The binder covers a surface of loops and short helical stretches on a bacterial Spx/MgsR family RNA polymerase-binding regulatory protein. At its centre is a loop of small, mostly polar residues, with lysines and arginines all around.

Target sequence: MALTVYGIPTCGTCKKACQWLDSHGIAYSFVNTKLNPPNRETIADWVNTLGAKPMRNTSGQSYRALGDEKKTWTDDQWIDAFAADAMLLKRPLWVKDSQAVLVGFRASDDELKVALG

Starting minibinder, 66 residues: PSPALIRAIRRFFYEVGDPEAQDMSDAAVARWMYELATGPGMEEMLEDFTAEQRRMFHEVRRELLN

The central target loop runs from N57 to G60, and the positive rim includes K16, K53, R56, R64, K70 and R91. All structures and outcomes here are computed, with nothing measured at the bench. Each round makes substitutions in the best binder so far, called the reference, and only improvements carry forward.

## Round 1: W32

Would swapping the reference for the W32->L variant improve our hit?

Prediction: No, a large setback. W32 hydrogen-bonds to the backbone of target S59 and rests against G60 and Q61. Leucine lacks both the broad ring and its NH donor, which may be why the variant finds no reliable pose.

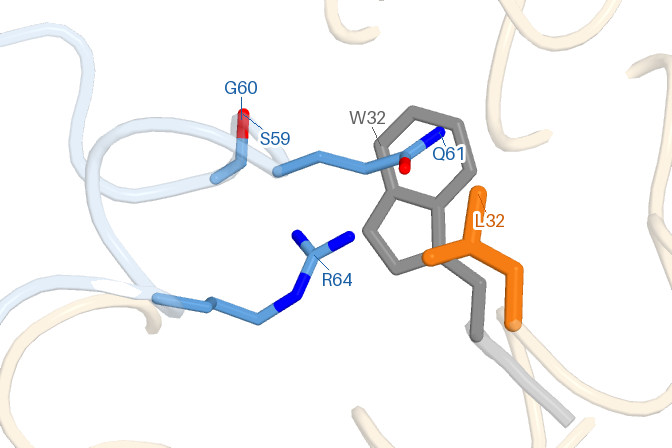
W32->L near target S59, G60 and Q61, with the old side chain gray, the new one orange and target residues blue. Throughout, dashed lines are the polar contacts of just the one model drawn; the description keeps to bonds found in a majority of the models.

## Round 2: E20

For binding, is E20->D an upgrade or a downgrade?

Prediction: A steep downgrade. E20 only grazes target M87 and R91, yet shortening it leaves the binder's placement uncertain. Such faint contacts don't explain the drop.

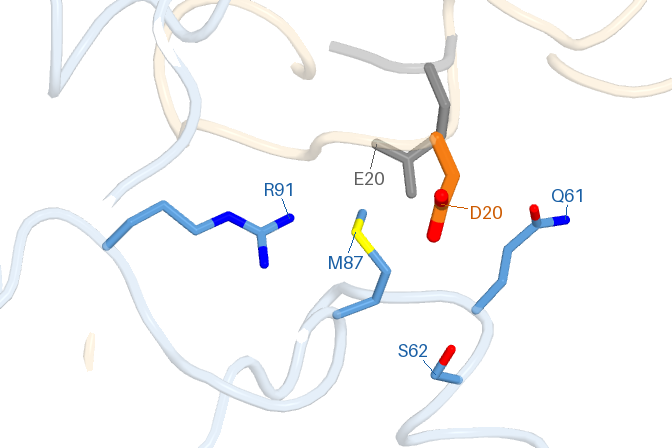
E20->D laid onto the reference pose, near target Q61, M87 and R91.

## Round 3: I9

Is I9->M an improvement or a regression over the reference?

Prediction: A regression. Neither side chain in the first helix holds a target contact, so the interface offers no explanation.

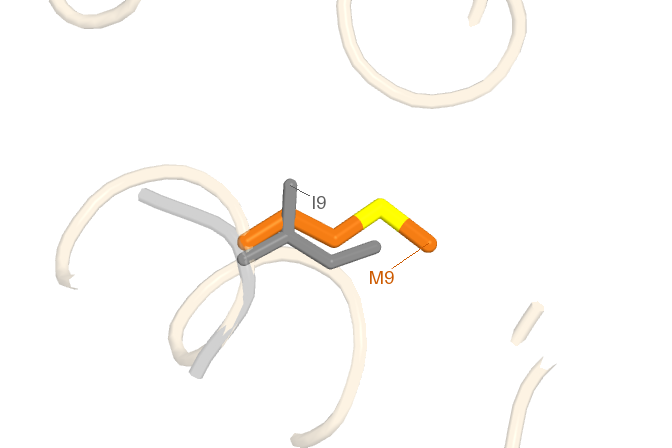
I9->M, with no target residue close enough to draw.

## Round 4: P19, M24, P40

Would P19->Q, M24->A and P40->Q together improve our hit?

Prediction: No, a major setback. In the reference, P19 lies against target T10 and C11, M24 meets target Q61, and the P40 backbone bonds to target R64. The variant docks unconvincingly. Losing two rigid prolines could loosen the binder, but no single substitution can be blamed.

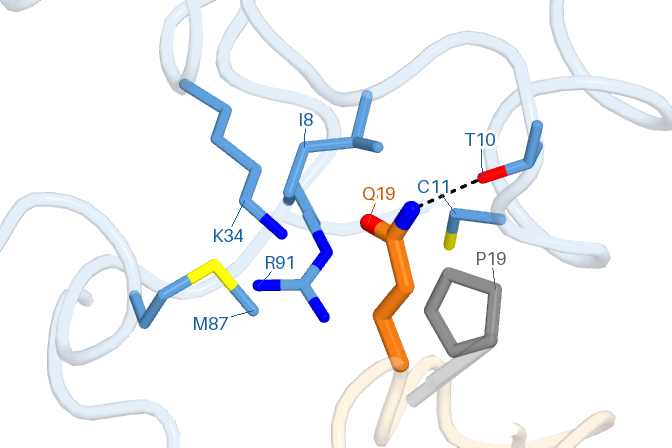
P19->Q near target T10, C11 and R91.

## Round 5: G41

Is G41->D an upgrade or a downgrade for binding?

Prediction: An upgrade, and the new reference. Glycine in the fourth helix has no lasting contact. Aspartate leans on target Y63 and forms a salt bridge with K70, so the gain plausibly comes from engaging more of the positive rim.

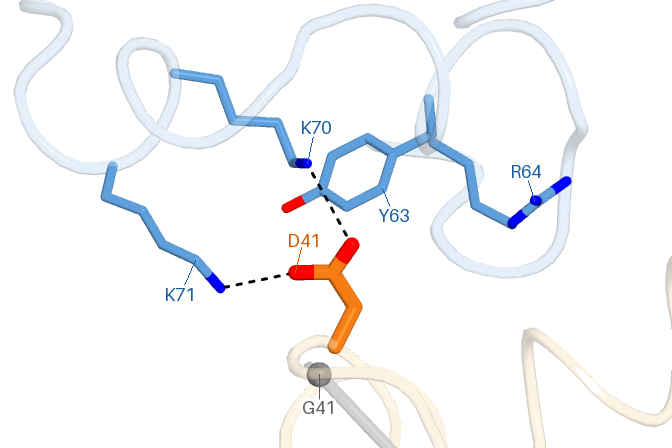
G41->D near target Y63 and K70.

## Round 6: L36, E44, E52

Are L36->I, E44->Q and E52->A an improvement or a regression?

Prediction: A large regression. I36 keeps target R64 but lets go of S59. E44 pairs with target R56, touches T58 and hydrogen-bonds to Y63, whereas neutral Q44 only brushes them. Position 52 stays unengaged. The lost salt bridge is a reasonable suspect, though not an isolated one.

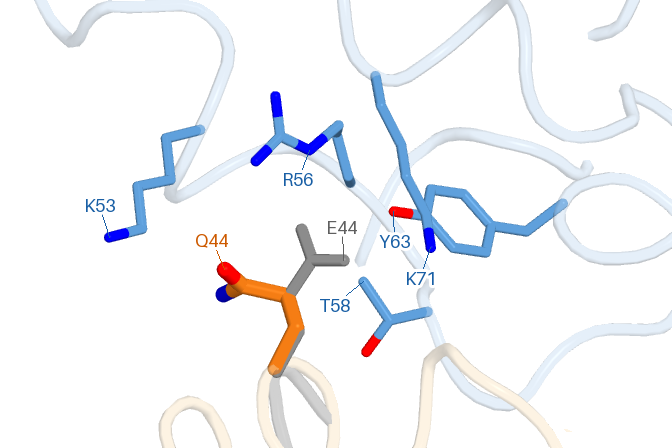
E44->Q near target R56, T58 and Y63.

## Round 7: F13

Would switching to F13->S give us a better hit?

Prediction: No, a big setback. F13 only skims target S59, but with serine there, binder D18 loses its hydrogen bonds to target N57 and S59, and binder Y14 leaves target C11. The ring probably braces its neighbours.

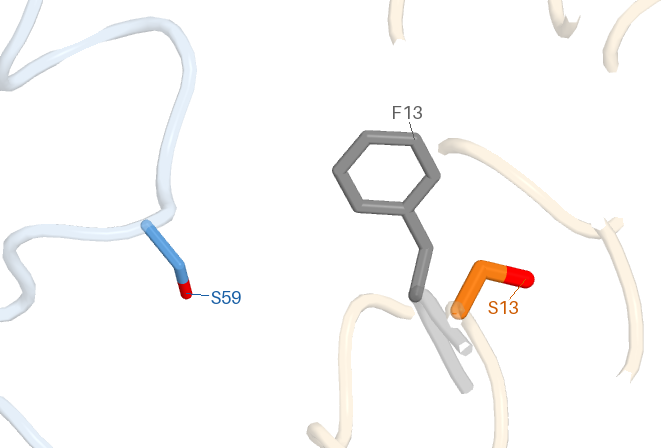
F13->S near target S59.

## Round 8: M24, D41, E47

Do M24->I, D41->P and E47->D make an upgrade or a downgrade?

Prediction: A severe downgrade. The original residues engage target Q61, Y63, K70 and K53, and the variant has no trustworthy pose. Proline removes the charge facing target K70 and may strain the helix, though the three effects can't be separated.

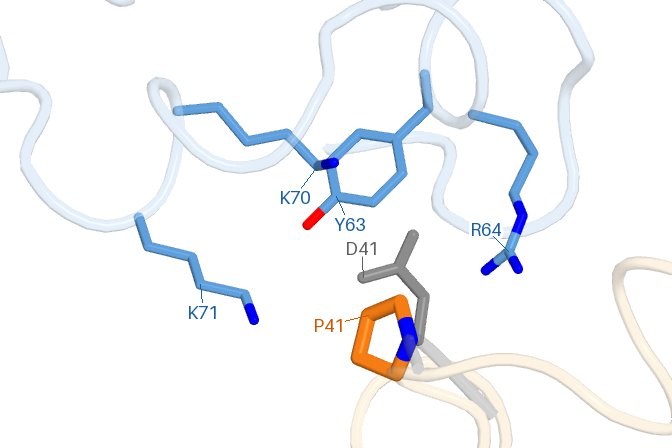
D41->P near target Y63 and K70.

## Round 9: D18, L36, E52

In binding terms, are D18->E, L36->Y and E52->R an improvement or a regression?

Prediction: A large regression. E18 and Y36 keep the old partners and add hydrogen bonds to the central loop's backbone. However, R52 brings positive charge near target K16, and backbone bonds to target G12 and K90 vanish. Those costs may outweigh the added contacts.

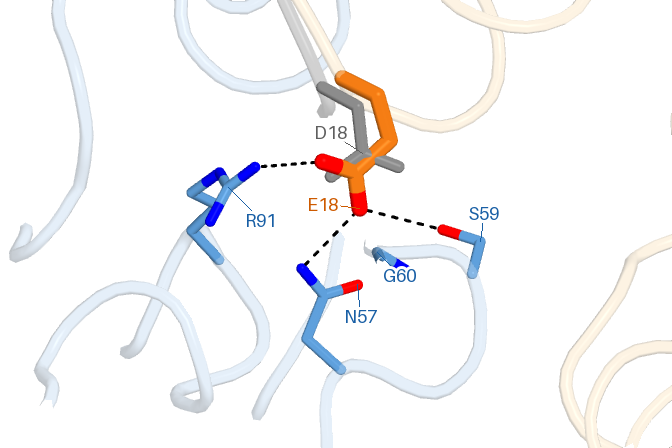
D18->E near target N57, S59, G60 and R91.

## Round 10: M45, F49, E52

Would M45->H, F49->Y and E52->D improve our hit?

Prediction: No, a major setback, with no dependable pose. M45 covers target T58 and S59, F49 lightly touches target S59 and R106, and E52 has no stable partner. More polar side chains may fit poorly against the central loop, but none is tested alone.

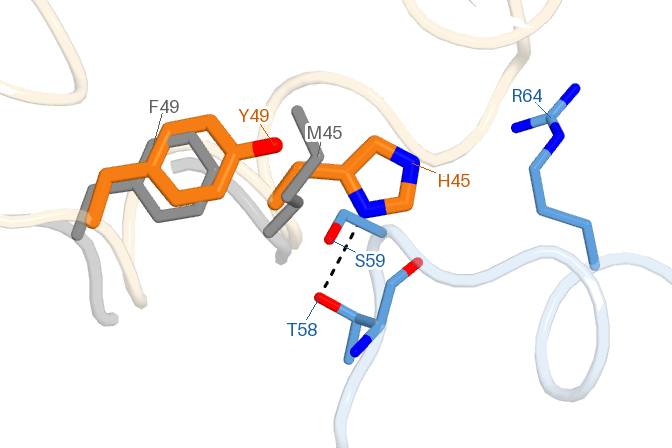
M45->H and F49->Y near target T58, S59 and R64.

## Round 11: E20

With D41 in place, is E20->D an upgrade or a downgrade?

Prediction: Again a steep downgrade. Glancing contacts with target Q61, M87 and R91 become glancing contacts with K34 and M87. Binder P19 shifts from target T10 to I8, and binder L36 leaves target R64. Other contacts appear, so the cause remains unclear.

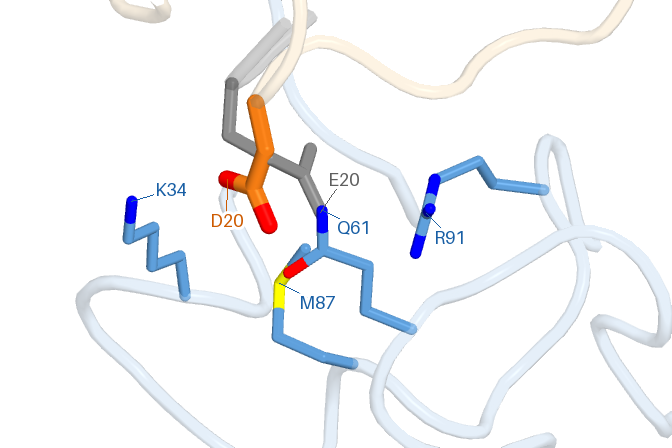
E20->D near target K34, Q61, M87 and R91.

## Round 12: D18, P19, E20

Are D18->Q, P19->D and E20->D an improvement or a regression?

Prediction: An improvement, and all three carry forward. Q18 preserves the hydrogen bonds to target N57 and S59. D19 takes over the salt bridge to target R91, keeps proline's packing and adds a hydrogen bond to target T10. D20 bonds to target Q61. Since E20->D fares badly alone, its effect seems to depend on its neighbours, and the credit belongs to the set.

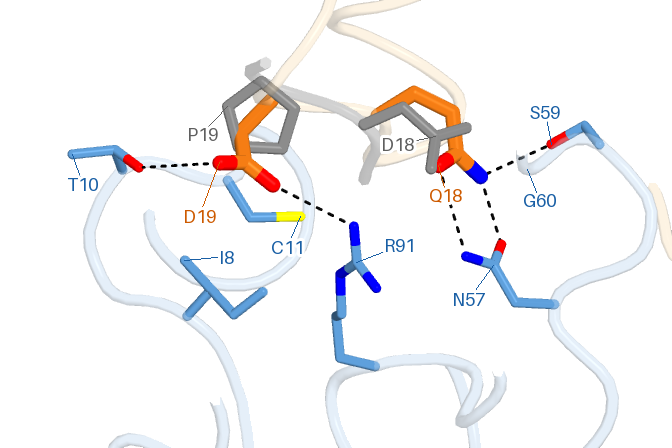
D18->Q and P19->D near target T10, N57, S59 and R91.

## Round 13: Q18

Would trading the reference for Q18->N improve our hit?

Prediction: No, a large setback. Hydrogen bonds to target N57 and S59 give way to a bond with the S59 backbone, and binder G17 and Q22 lose their bonds to target R91 and T10. Asparagine is one carbon shorter, and the loop, now followed by D19, may need glutamine's reach.

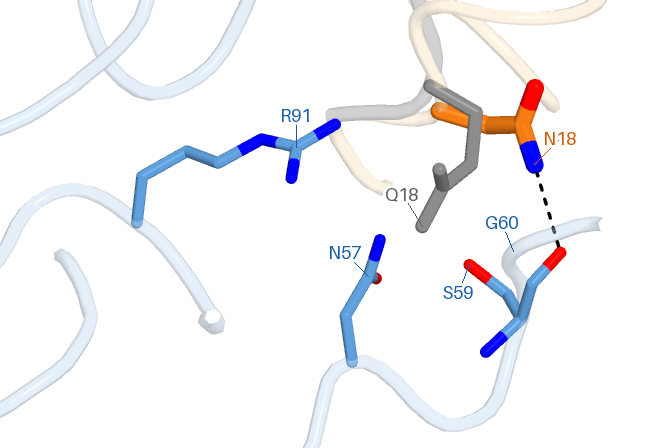
Q18->N near target N57, S59 and R91.

## Round 14: Q22

For binding, is Q22->M an upgrade or a downgrade?

Prediction: A downgrade. Q22, in the second helix, hydrogen-bonds to the backbone of target T10. Methionine has no amide to do that job and disengages, a likely reason for the decline. Binder D48 also loses its bond to target T58.

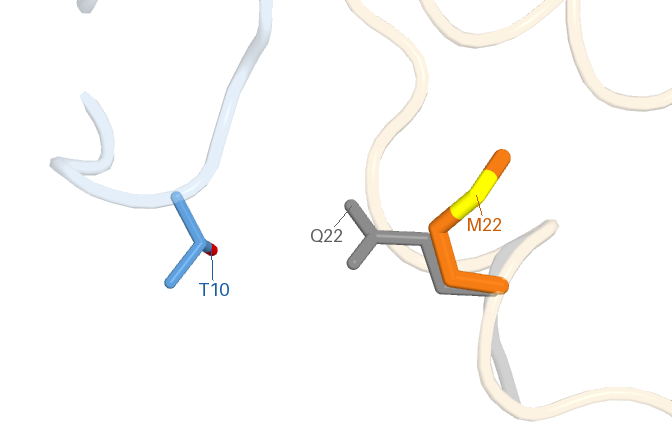
Q22->M near target T10.

## Round 15: D48

Is D48->S an improvement or a regression over the reference?

Prediction: An improvement, so S48 stays. Serine gives up a salt bridge to target K53 but keeps the hydrogen bond to T58, while its backbone bonds to target K90. The smaller side chain may let this end of the fourth helix settle more comfortably.

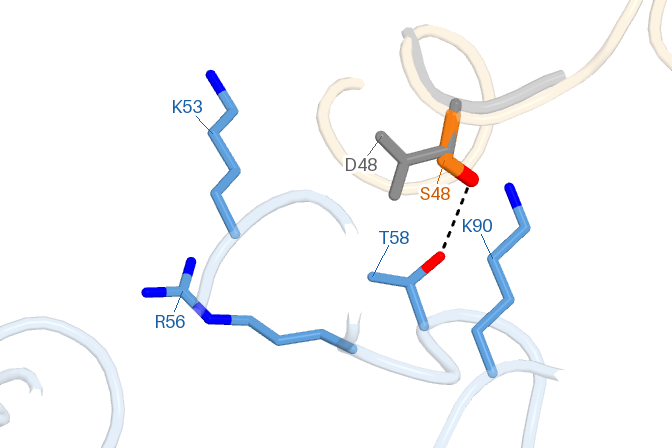
D48->S near target K53, T58 and K90.

## Round 16: G39

Would G39->H give us a better hit?

Prediction: No, a setback. Histidine lets this unengaged loop position touch and hydrogen-bond to target R64. Meanwhile, binder D41 loses target Y63 and K70, and binder D19 loses its hydrogen bond to target T10, apparently a poor trade.

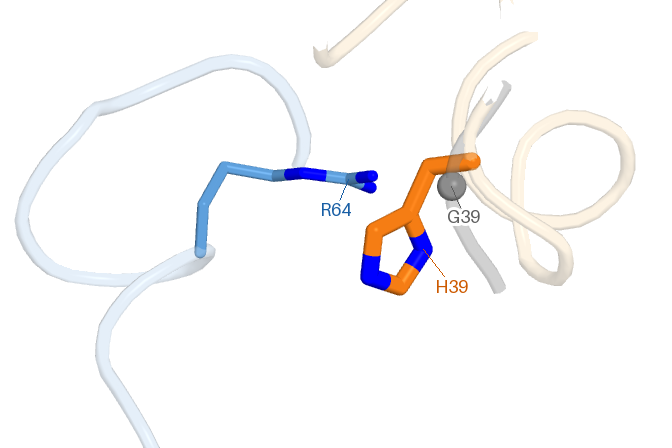
G39->H near target R64.

## Round 17: E15, D41, E44

Are E15->D, D41->E and E44->R an upgrade or a downgrade?

Prediction: A severe downgrade. The original acids pair with target K16, K70 and R56 respectively, and the variant can't be placed with confidence. R44 would face a like charge, making repulsion plausible, though the other substitutions may contribute.

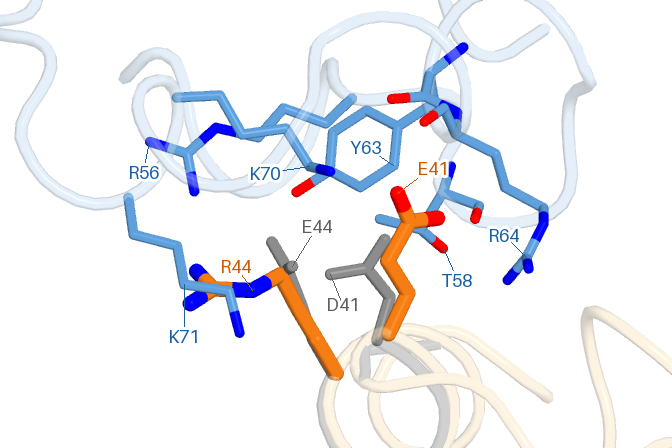
E44->R and D41->E laid onto the reference pose, near target R56, Y63 and K70.

## Round 18: E47

In binding terms, is E47->D an improvement or a regression?

Prediction: Neither; it performs on par, and the reference keeps E47. The shorter acid drops the salt bridge to target K53, suggesting that this pairing adds little.

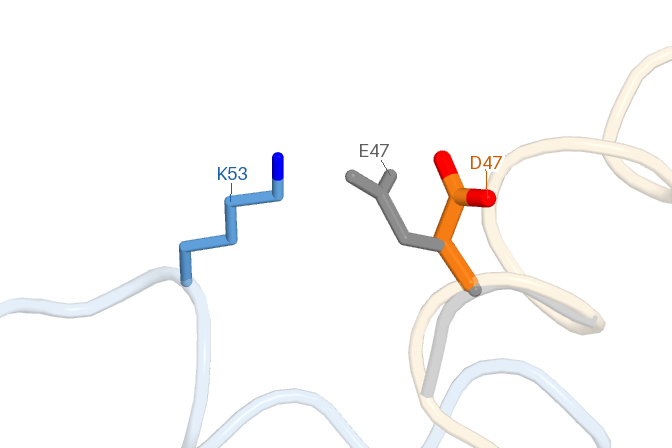
E47->D near target K53.

## What this target wants

The best design carries G41->D, D18->Q, P19->D, E20->D and D48->S. It is predicted to be far better than the start, with a confidently modelled interface.

Final sequence: PSPALIRAIRRFFYEVGQDDAQDMSDAAVARWMYELATGPDMEEMLESFTAEQRRMFHEVRRELLN

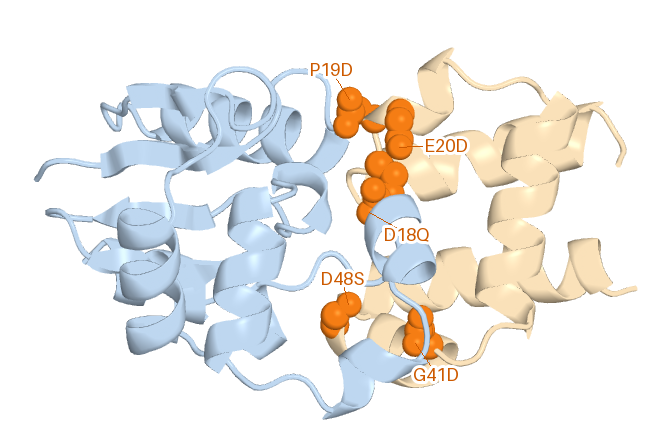
The final complex, with the target pale blue, the binder pale orange and side chains that differ from the start as orange spheres.

The predictions favor bulky hydrophobic side chains over the target's central loop, supplied by binder W32, L36, M45 and F49, with F13 as likely support. Of these, only W32 and F13 are tested individually. Around them, the predictions favor neutral hydrogen-bonding residues: Q18 for target N57 and S59, Q22 for target T10, and small S48 for target T58.

On the positive rim, they favor well-placed acids. The clearest case is D41 facing target K70, while combined substitutions point to D19 facing target R91 and E44 facing target R56. Salt bridges to target K53 look individually dispensable.

The modelled results argue against shrinking binder F13, W32 or Q18, shortening E20 alone, or putting a bulky histidine at G39. More tentatively, they warn against aiming positive charge at the rim, or gaining a contact at the expense of established ones.